# Minibinder variants against a bleomycin resistance protein

The target was a bleomycin resistance protein from Bacteroidota.

Target sequence: MKIEKTIPLLRIFDVNKAREFYIDWLGFQEDWVHQFEENTPYYIQISRGELTFHLTEHYGDCTPGGKVFIDCSDLESFFNELQTRPYKYYRPSIEEAFWAASIMSLTDPFGNRLLFNEYKKA

Starting binder sequence: GKFNFAYYNEEAAKLLDDILELFEEAKDKGLMDKEEYEFLKEMRYYAENYEQLEDLKDIVEKFLQ

The two are predicted to dock like this:
């Protein structure tokens, strides 16, 4: 067996609010959108660089309130980017973790949490 | 830690009351199962601003549609 890619599934409850957070603010691309019929639940692939998510309105695809730990670099650059785009009154911050990393924790409108982690160089 | 700014803001407290009524209606009509109800209702404690409460209201209203 070879693992080609790992894609977290995140439960969403409103596709437009998901697009505002992930695409318009966080700068993800909307790769494709699936719906069985008009007015039925959406299932969406989004990506930014190596990070890919599936966002699902379908009950039972995953438990709501997922959390994803994301190893990254240039976290301050990403933080500064987010400050240049308006998203409601959201005010993220970079904090120092006890495991020698800088982190930025974001929560989407549905209670899913993204922890962006950049390990410090010794 | 949980934060509920509704205790410190009269307008947010009124909005929270409206949201809670919507949650009870959705549950009473069988439009939201117990796990969804408990999870989404708990999110009120994590709202950091008025707009996050409005997002929660919109979510529960969608169940009632």
């Amino acid at each position: 067996m070879k693992i080609e890619k790992t894609i977290p599934l995140l439960r969403i409850f409103d596709v437009n609010k998901a697009r505002e957070f992930y695409i318009d603010w966080l700068g993800f691309q909307e790769d494709w959108v699936h719906q069985f019929e008009e007015n039925t639940p959406y299932y969406i692939q989004i990506s930014r660089g190596e990070l890919t998510f599936h966002l699902t309105e379908h009950y039972g695809d995953c438990t709501p309130g997922g959390k994803v730990f994301i190893d990254c670099s240039d976290l301050e650059s990403f933080f500064n980017e987010l400050q240049t785009r308006p998203y409601k009154y959201y005010r993220p911050s970079i904090e120092e973790a006890f495991w020698a990393a800088s982190i930025m924790s974001l929560t989407d409108p549905f209670g899913n949490r993204l922890l962006f982690n950049e390990y410090k160089k010794a | 830690g949980k934060f509920n700014f509704a205790y410190y803001n009269e307008e947010a407290a009124k909005l929270l009351d409206d949201i809670l009524e919507l949650f009870e209606e959705a549950k009473d009509k069988g439009l939201m199962d117990k796990e969804e109800y408990e999870f989404l209702k708990e999110m009120r404690y994590y709202a950091e601003n008025y707009e996050q409460l409005e997002d929660l209201k919109d979510i529960v209203e969608k169940f009632l549609q």

All structures and binding effects here were computed rather than measured, and experiments might show otherwise.

Step 1. The predicted result of M43L was a large setback. Met43, on the binder's second helix, had rested against the target's Phe110 and Gly111, whereas the leucine variant could not be placed on the target with confidence. Leucine is also hydrophobic, but its shorter, branched side chain may have fitted this surface less well than flexible methionine. The starting sequence remained the working design.

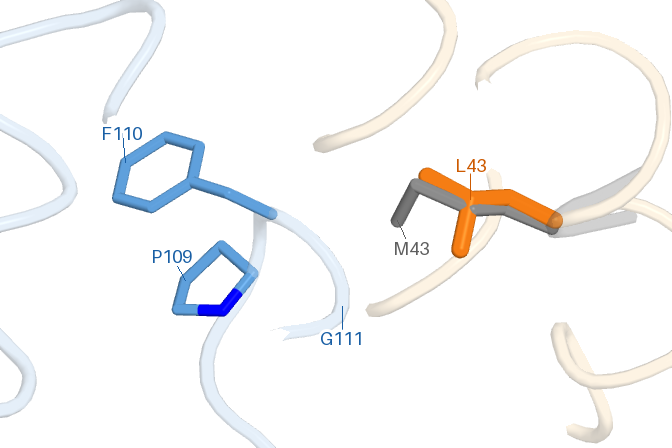
M43L laid onto the earlier design's pose, with the old side chain gray, the new one orange, and target Pro109, Phe110 and Gly111 blue. Dashes in these pictures mark polar contacts in a single prediction; the discussion ignores those that don't recur across predictions.

Step 2. E36D probably improved binding, and by a wide predicted margin. On helix 2, Glu36 had formed a salt bridge with target Arg11 and leaned on target Tyr59. Aspartate kept both interactions and added contact with target Phe13, while the binder's Glu35 gained a hydrogen bond to Tyr59. Carrying the same charge on a side chain one carbon shorter may have let the helix sit more snugly. The swap entered the working design.

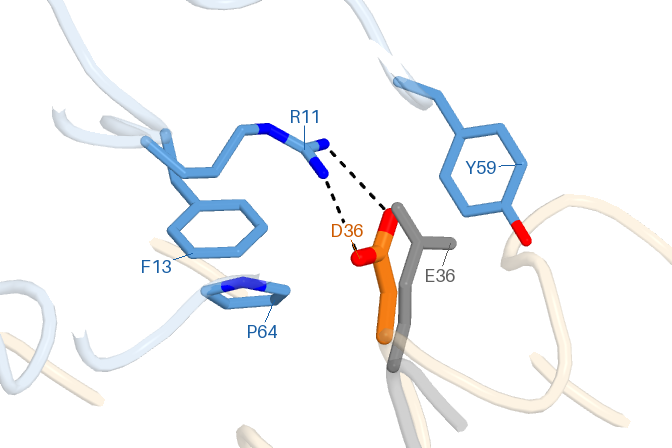
E36D with target Arg11, Phe13, Tyr59 and Pro64.

Step 3. With D55Y engineered into this binder, the target was predicted to find it a far looser partner. Asp55, on helix 3, had made salt bridges with target Lys17 and Lys88, and with tyrosine no reliable complex emerged. A bulky, neutral ring presumably could not replace a small acid paired with lysines. Asp55 stayed.

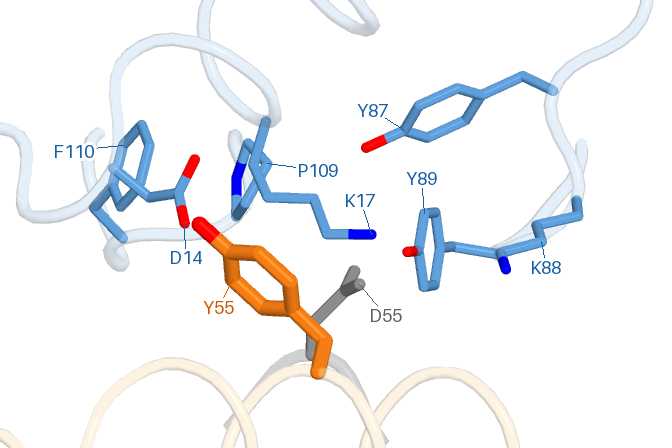
D55Y among target residues including Lys17, Lys88, Tyr89 and Pro109.

Step 4. For D36F, the prediction was a severe setback. The binder's Asp36 had paired with target Arg11 while touching target Phe13 and Tyr59, but the phenylalanine variant had no convincing bound arrangement. Those aromatic neighbours apparently could not compensate for the lost charge and added bulk, and the swap was dropped.

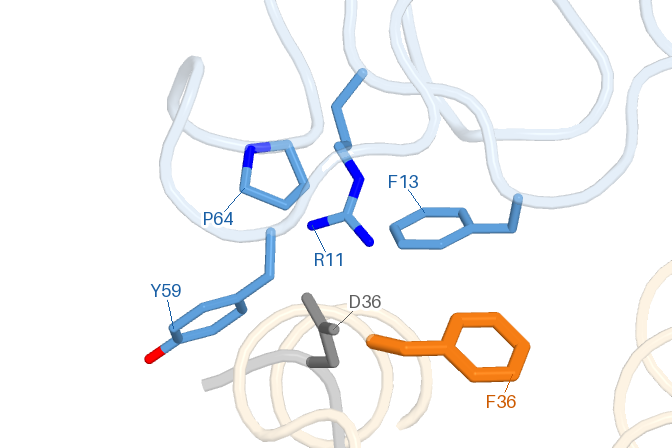
D36F beside target Arg11, Phe13, Tyr59 and Pro64.

Step 5. Together, E51V and D55H probably impaired binding, with a large predicted loss. On helix 3, Glu51 had touched target Lys88 and Tyr89 and hydrogen-bonded to the Tyr89 backbone; valine kept only the packing with Tyr89. His55 still met target Lys17 and gained contact with target Pro109 and Tyr89, including a hydrogen bond to the latter, but the salt bridges to Lys17 and Lys88 disappeared. Removing acids near these lysines was a plausible cause, although neither swap could be blamed alone. Neither was kept.

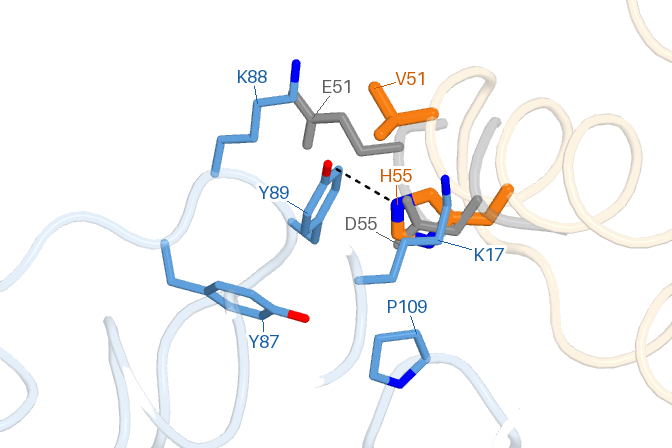
E51V and D55H with target Lys17, Lys88, Tyr89 and Pro109.

Step 6. Once F63S was introduced, the binder was expected to be a much looser partner. Phe63, near the end of helix 3, had lain against target Phe13, and with serine the binder's position became uncertain. A small hydroxyl side chain likely offered too little nonpolar surface to cover the target's ring. Phe63 was retained.

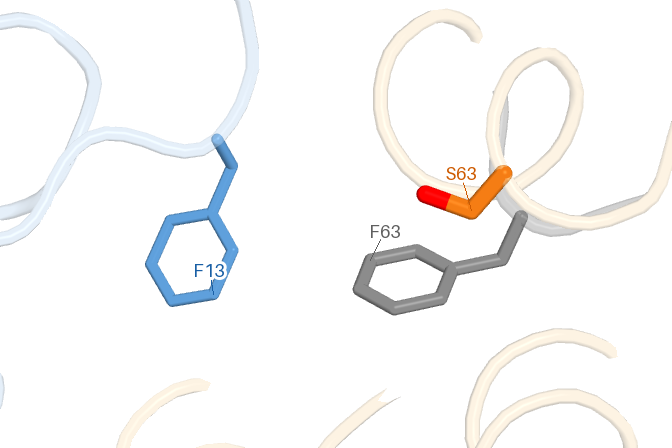
F63S next to target Phe13.

Step 7. The computed verdict on F39L was a large setback. From helix 2, Phe39 had covered target Pro64, Gly65 and Phe110, but leucine no longer reached Phe110. The binder's Glu35 also lost its hydrogen bond to target Tyr59, and Asp36 its contact with that ring, while binder Asn49 gained a hydrogen bond to the backbone of target Lys88. Hydrophobic character seemed insufficient without the span of a phenyl ring, so Phe39 stayed.

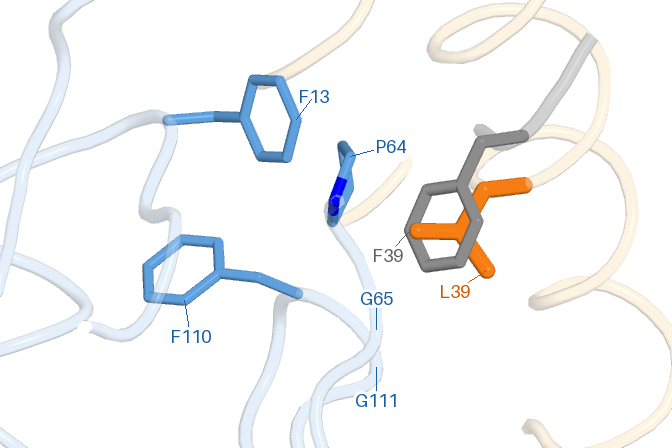
F39L facing target Pro64, Gly65 and Phe110.

Step 8. F39N probably weakened binding, and the predicted drop was steep. Asparagine touched only target Pro64, giving up Gly65 and Phe110. The same interactions with target Tyr59 were lost as with leucine, and the same Asn49 hydrogen bond appeared. Binder Glu35 also met target Pro64, and binder Asp55 settled against target Lys88. These scattered gains apparently could not replace a broad nonpolar contact, and the working design was unchanged.

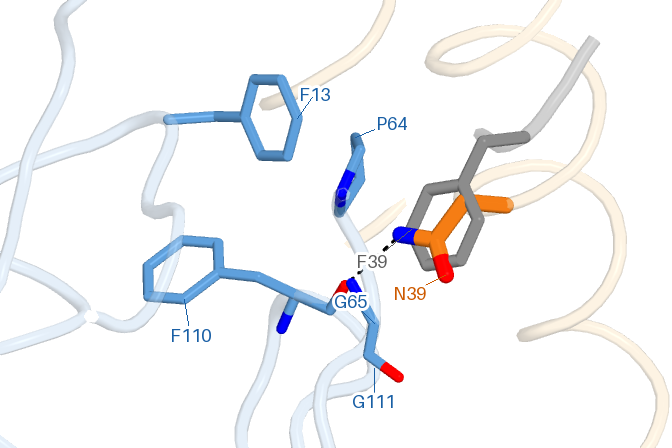
F39N near target Phe13, Pro64, Gly65 and Phe110.

Step 9. With D33P built in, the target was predicted to find the binder a tighter partner. In the loop before helix 2, proline lay against target Tyr59 just as aspartate had, and binder Glu35 lost its hydrogen bond to that tyrosine. The contacts therefore did not explain the gain, though proline's restricted backbone may have steadied the loop. Pro33 joined Asp36 in the working design.

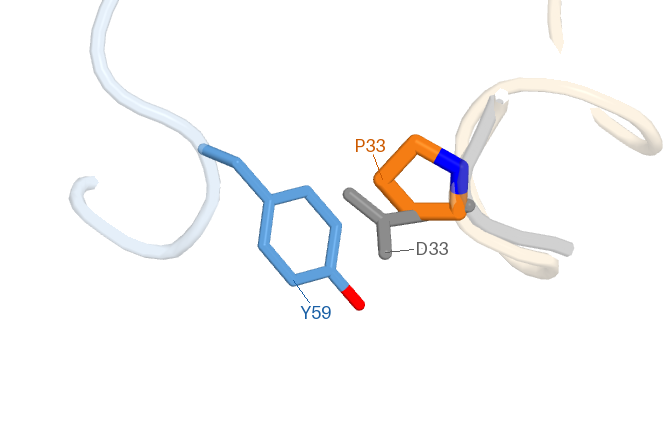
D33P alongside target Tyr59.

Step 10. E35I amounted to a major predicted setback. Glu35, on helix 2, had only grazed target Tyr59, Thr63 and Pro64, and isoleucine brushed Tyr59 alone. Farther away, binder Glu51 lost contact with target Lys88. Such modest changes did not readily account for so large an effect. Glu35 was kept.

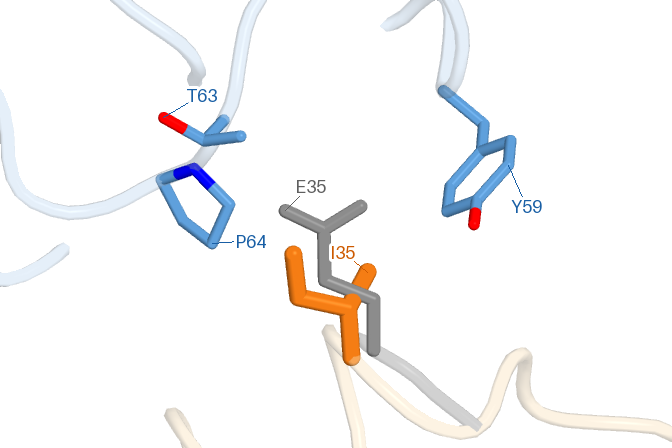
E35I with target Tyr59, Thr63 and Pro64.

Step 11. D36W probably impaired binding, severely so in the prediction. Where the binder's Asp36 had bridged to target Arg11 beside Phe13 and Tyr59, tryptophan left no trustworthy placement on the target. Taken with the glutamate and phenylalanine variants, this suggested a site suited to both negative charge and small size. The swap was discarded.

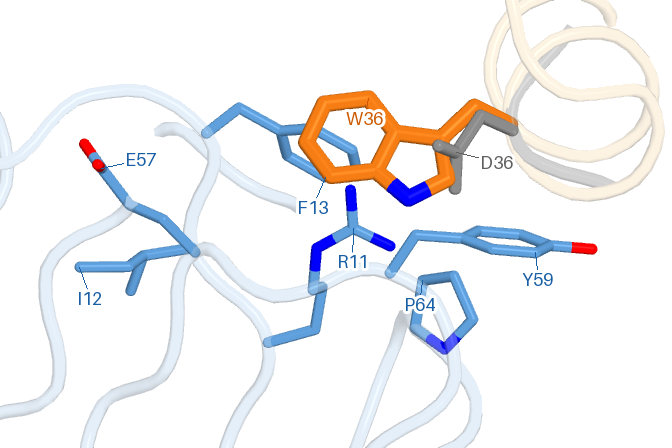
D36W laid onto the earlier design's pose, near target Arg11, Phe13, Glu57 and Tyr59.

Step 12. Carrying Q52Y, the binder was modelled as a far looser partner. Gln52, on helix 3, had made only glancing contact with target Tyr90, yet the tyrosine variant yielded no dependable complex. A lightly engaged position can still have little spare room, and the rigid ring may not have fitted. Gln52 remained.

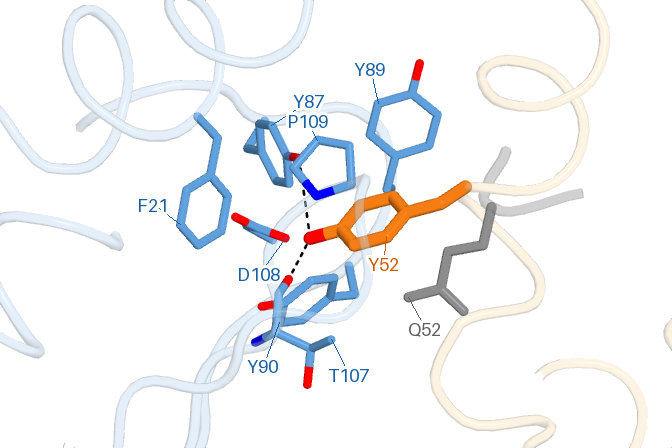
Q52Y among target residues including Tyr87, Tyr89, Tyr90 and Pro109.

Step 13. The forecast for F63H was a large setback. Histidine on helix 3 still met target Phe13, as phenylalanine had, and binder Glu35 regained its hydrogen bond to target Tyr59. No lost contact explained the result. Together with the serine variant, it suggested that Phe13 needed a large nonpolar neighbour, which a smaller, polar ring imitated poorly. Phe63 again stayed.

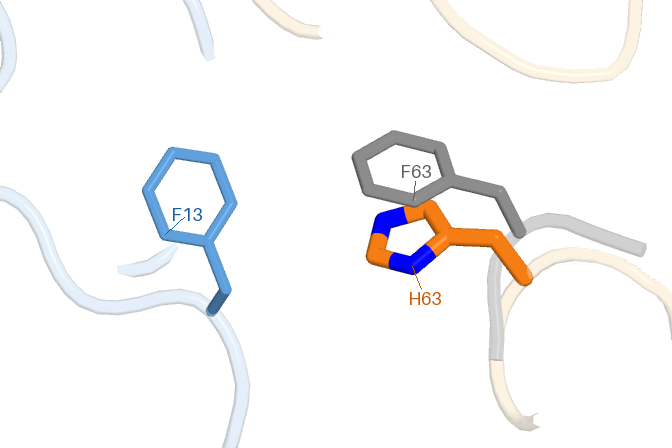
F63H beside target Phe13.

Step 14. E51D probably made little difference to binding, as computed. The binder's Glu51 had rested against target Lys88 and Tyr89. Aspartate kept the Lys88 contact and exchanged packing against Tyr89 for a hydrogen bond to its backbone. This target loop seemed to accept an acid of either length, unlike the site around Arg11. The working design kept Glu51.

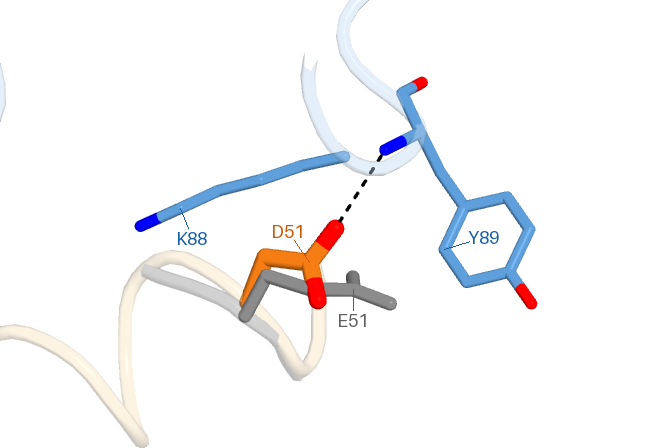
E51D with target Lys88 and Tyr89.

Step 15. When F23L and R44A were engineered in together, the target was expected to find the binder a tighter partner. Neither position 23 on helix 1 nor position 44 on helix 2 touched the target consistently, before or after. Any benefit was presumably indirect, perhaps through the binder's internal packing or alanine's preference for helices, and it could not be assigned to either swap. Both were carried forward.

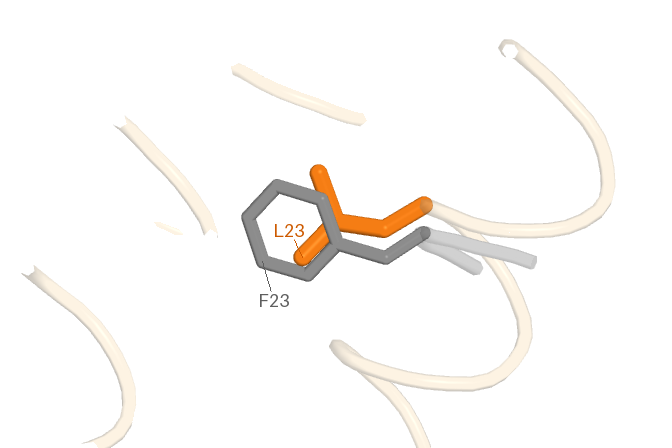
F23L, with no target residue close enough to be drawn.

Step 16. In the prediction, L56I was a roughly neutral change. Neither leucine nor isoleucine at this helix 3 position made lasting contact with the target. Exchanging hydrophobic side chains of equal size apparently disturbed little, and Leu56 stayed.

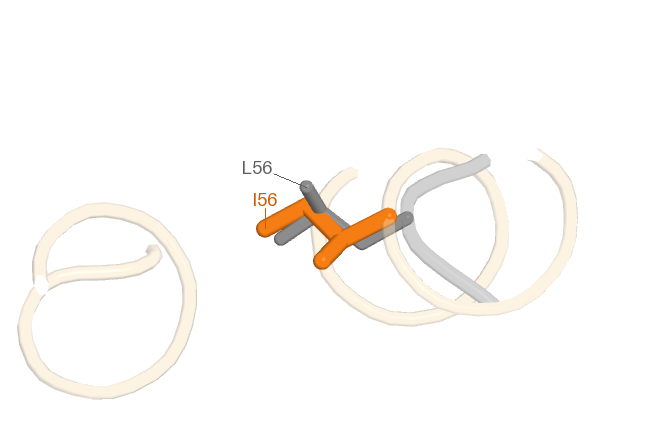
L56I, with no target residue near enough to appear.

Step 17. E35V combined with I59V probably impaired binding, with a clear predicted loss. On helix 2, Val35 rested against target Tyr59, which glutamate had only skimmed. On helix 3, Val59 kept isoleucine's contacts with target Phe13 and Phe110, and binder Glu51 gained a hydrogen bond to the backbone of target Tyr89. The smaller Val59 may have filled its space less fully, or losing the acid at position 35 may have mattered, as E35I hinted. The effects could not be separated, and neither swap was kept.

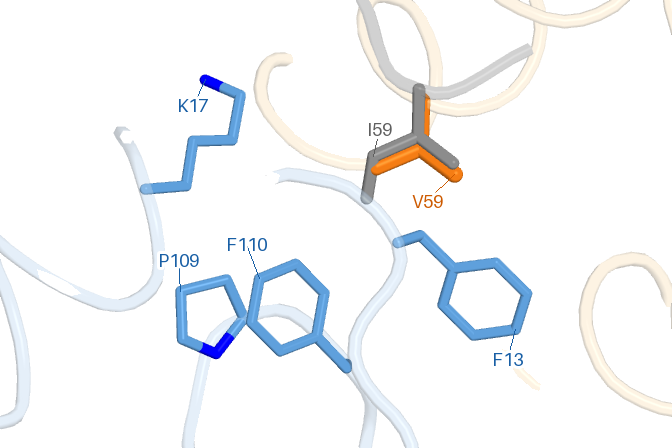
I59V with target Phe13, Lys17, Pro109 and Phe110.

The best design overall carried F23L, D33P, E36D and R44A. It was predicted to bind far better than the start, and its interface was modelled with confidence.

Final binder sequence: GKFNFAYYNEEAAKLLDDILELLEEAKDKGLMPKEDYEFLKEMAYYAENYEQLEDLKDIVEKFLQ

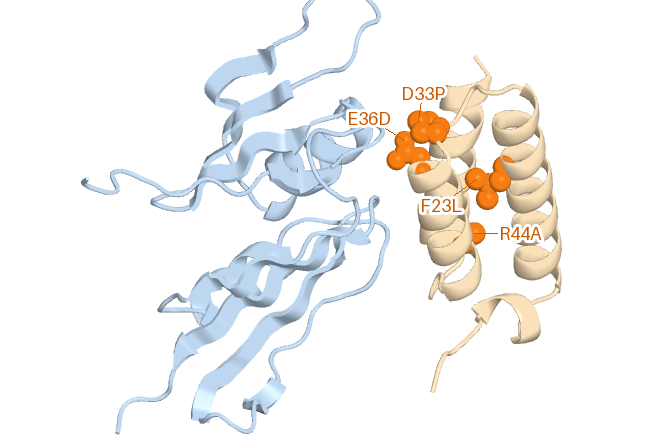
The whole final complex, with the target pale blue, the binder pale orange, and side chains that differ from the start as orange spheres.

The predictions favored a nonpolar centre built from binder helices 2 and 3. The binder's Phe39, Leu40, Ile59 and Phe63 gathered around target Phe13, while its Phe39, Met43 and Ile59 covered target Phe110. Phenylalanine was preferred at positions 39 and 63, and methionine at 43. Leu40 was never varied, and Ile59 was changed only alongside another swap.

Around that centre, the predictions favored complementary charges: a short acid at binder position 36 for target Arg11, and aspartate at 55 for target Lys17 and Lys88. Either acid served at position 51. Binder Asp58 paired with target Lys17, and binder Lys62 with target Asp14 and Glu57, though neither was tested. Proline at binder position 33 and the combination of Leu23 with Ala44 were also favored, perhaps for their effects on the binder's own shape. The changes to avoid, by these predictions, were aromatic bulk at 36, 52 or 55, smaller or more polar side chains at 39 or 63, leucine at 43, and isoleucine in place of Glu35.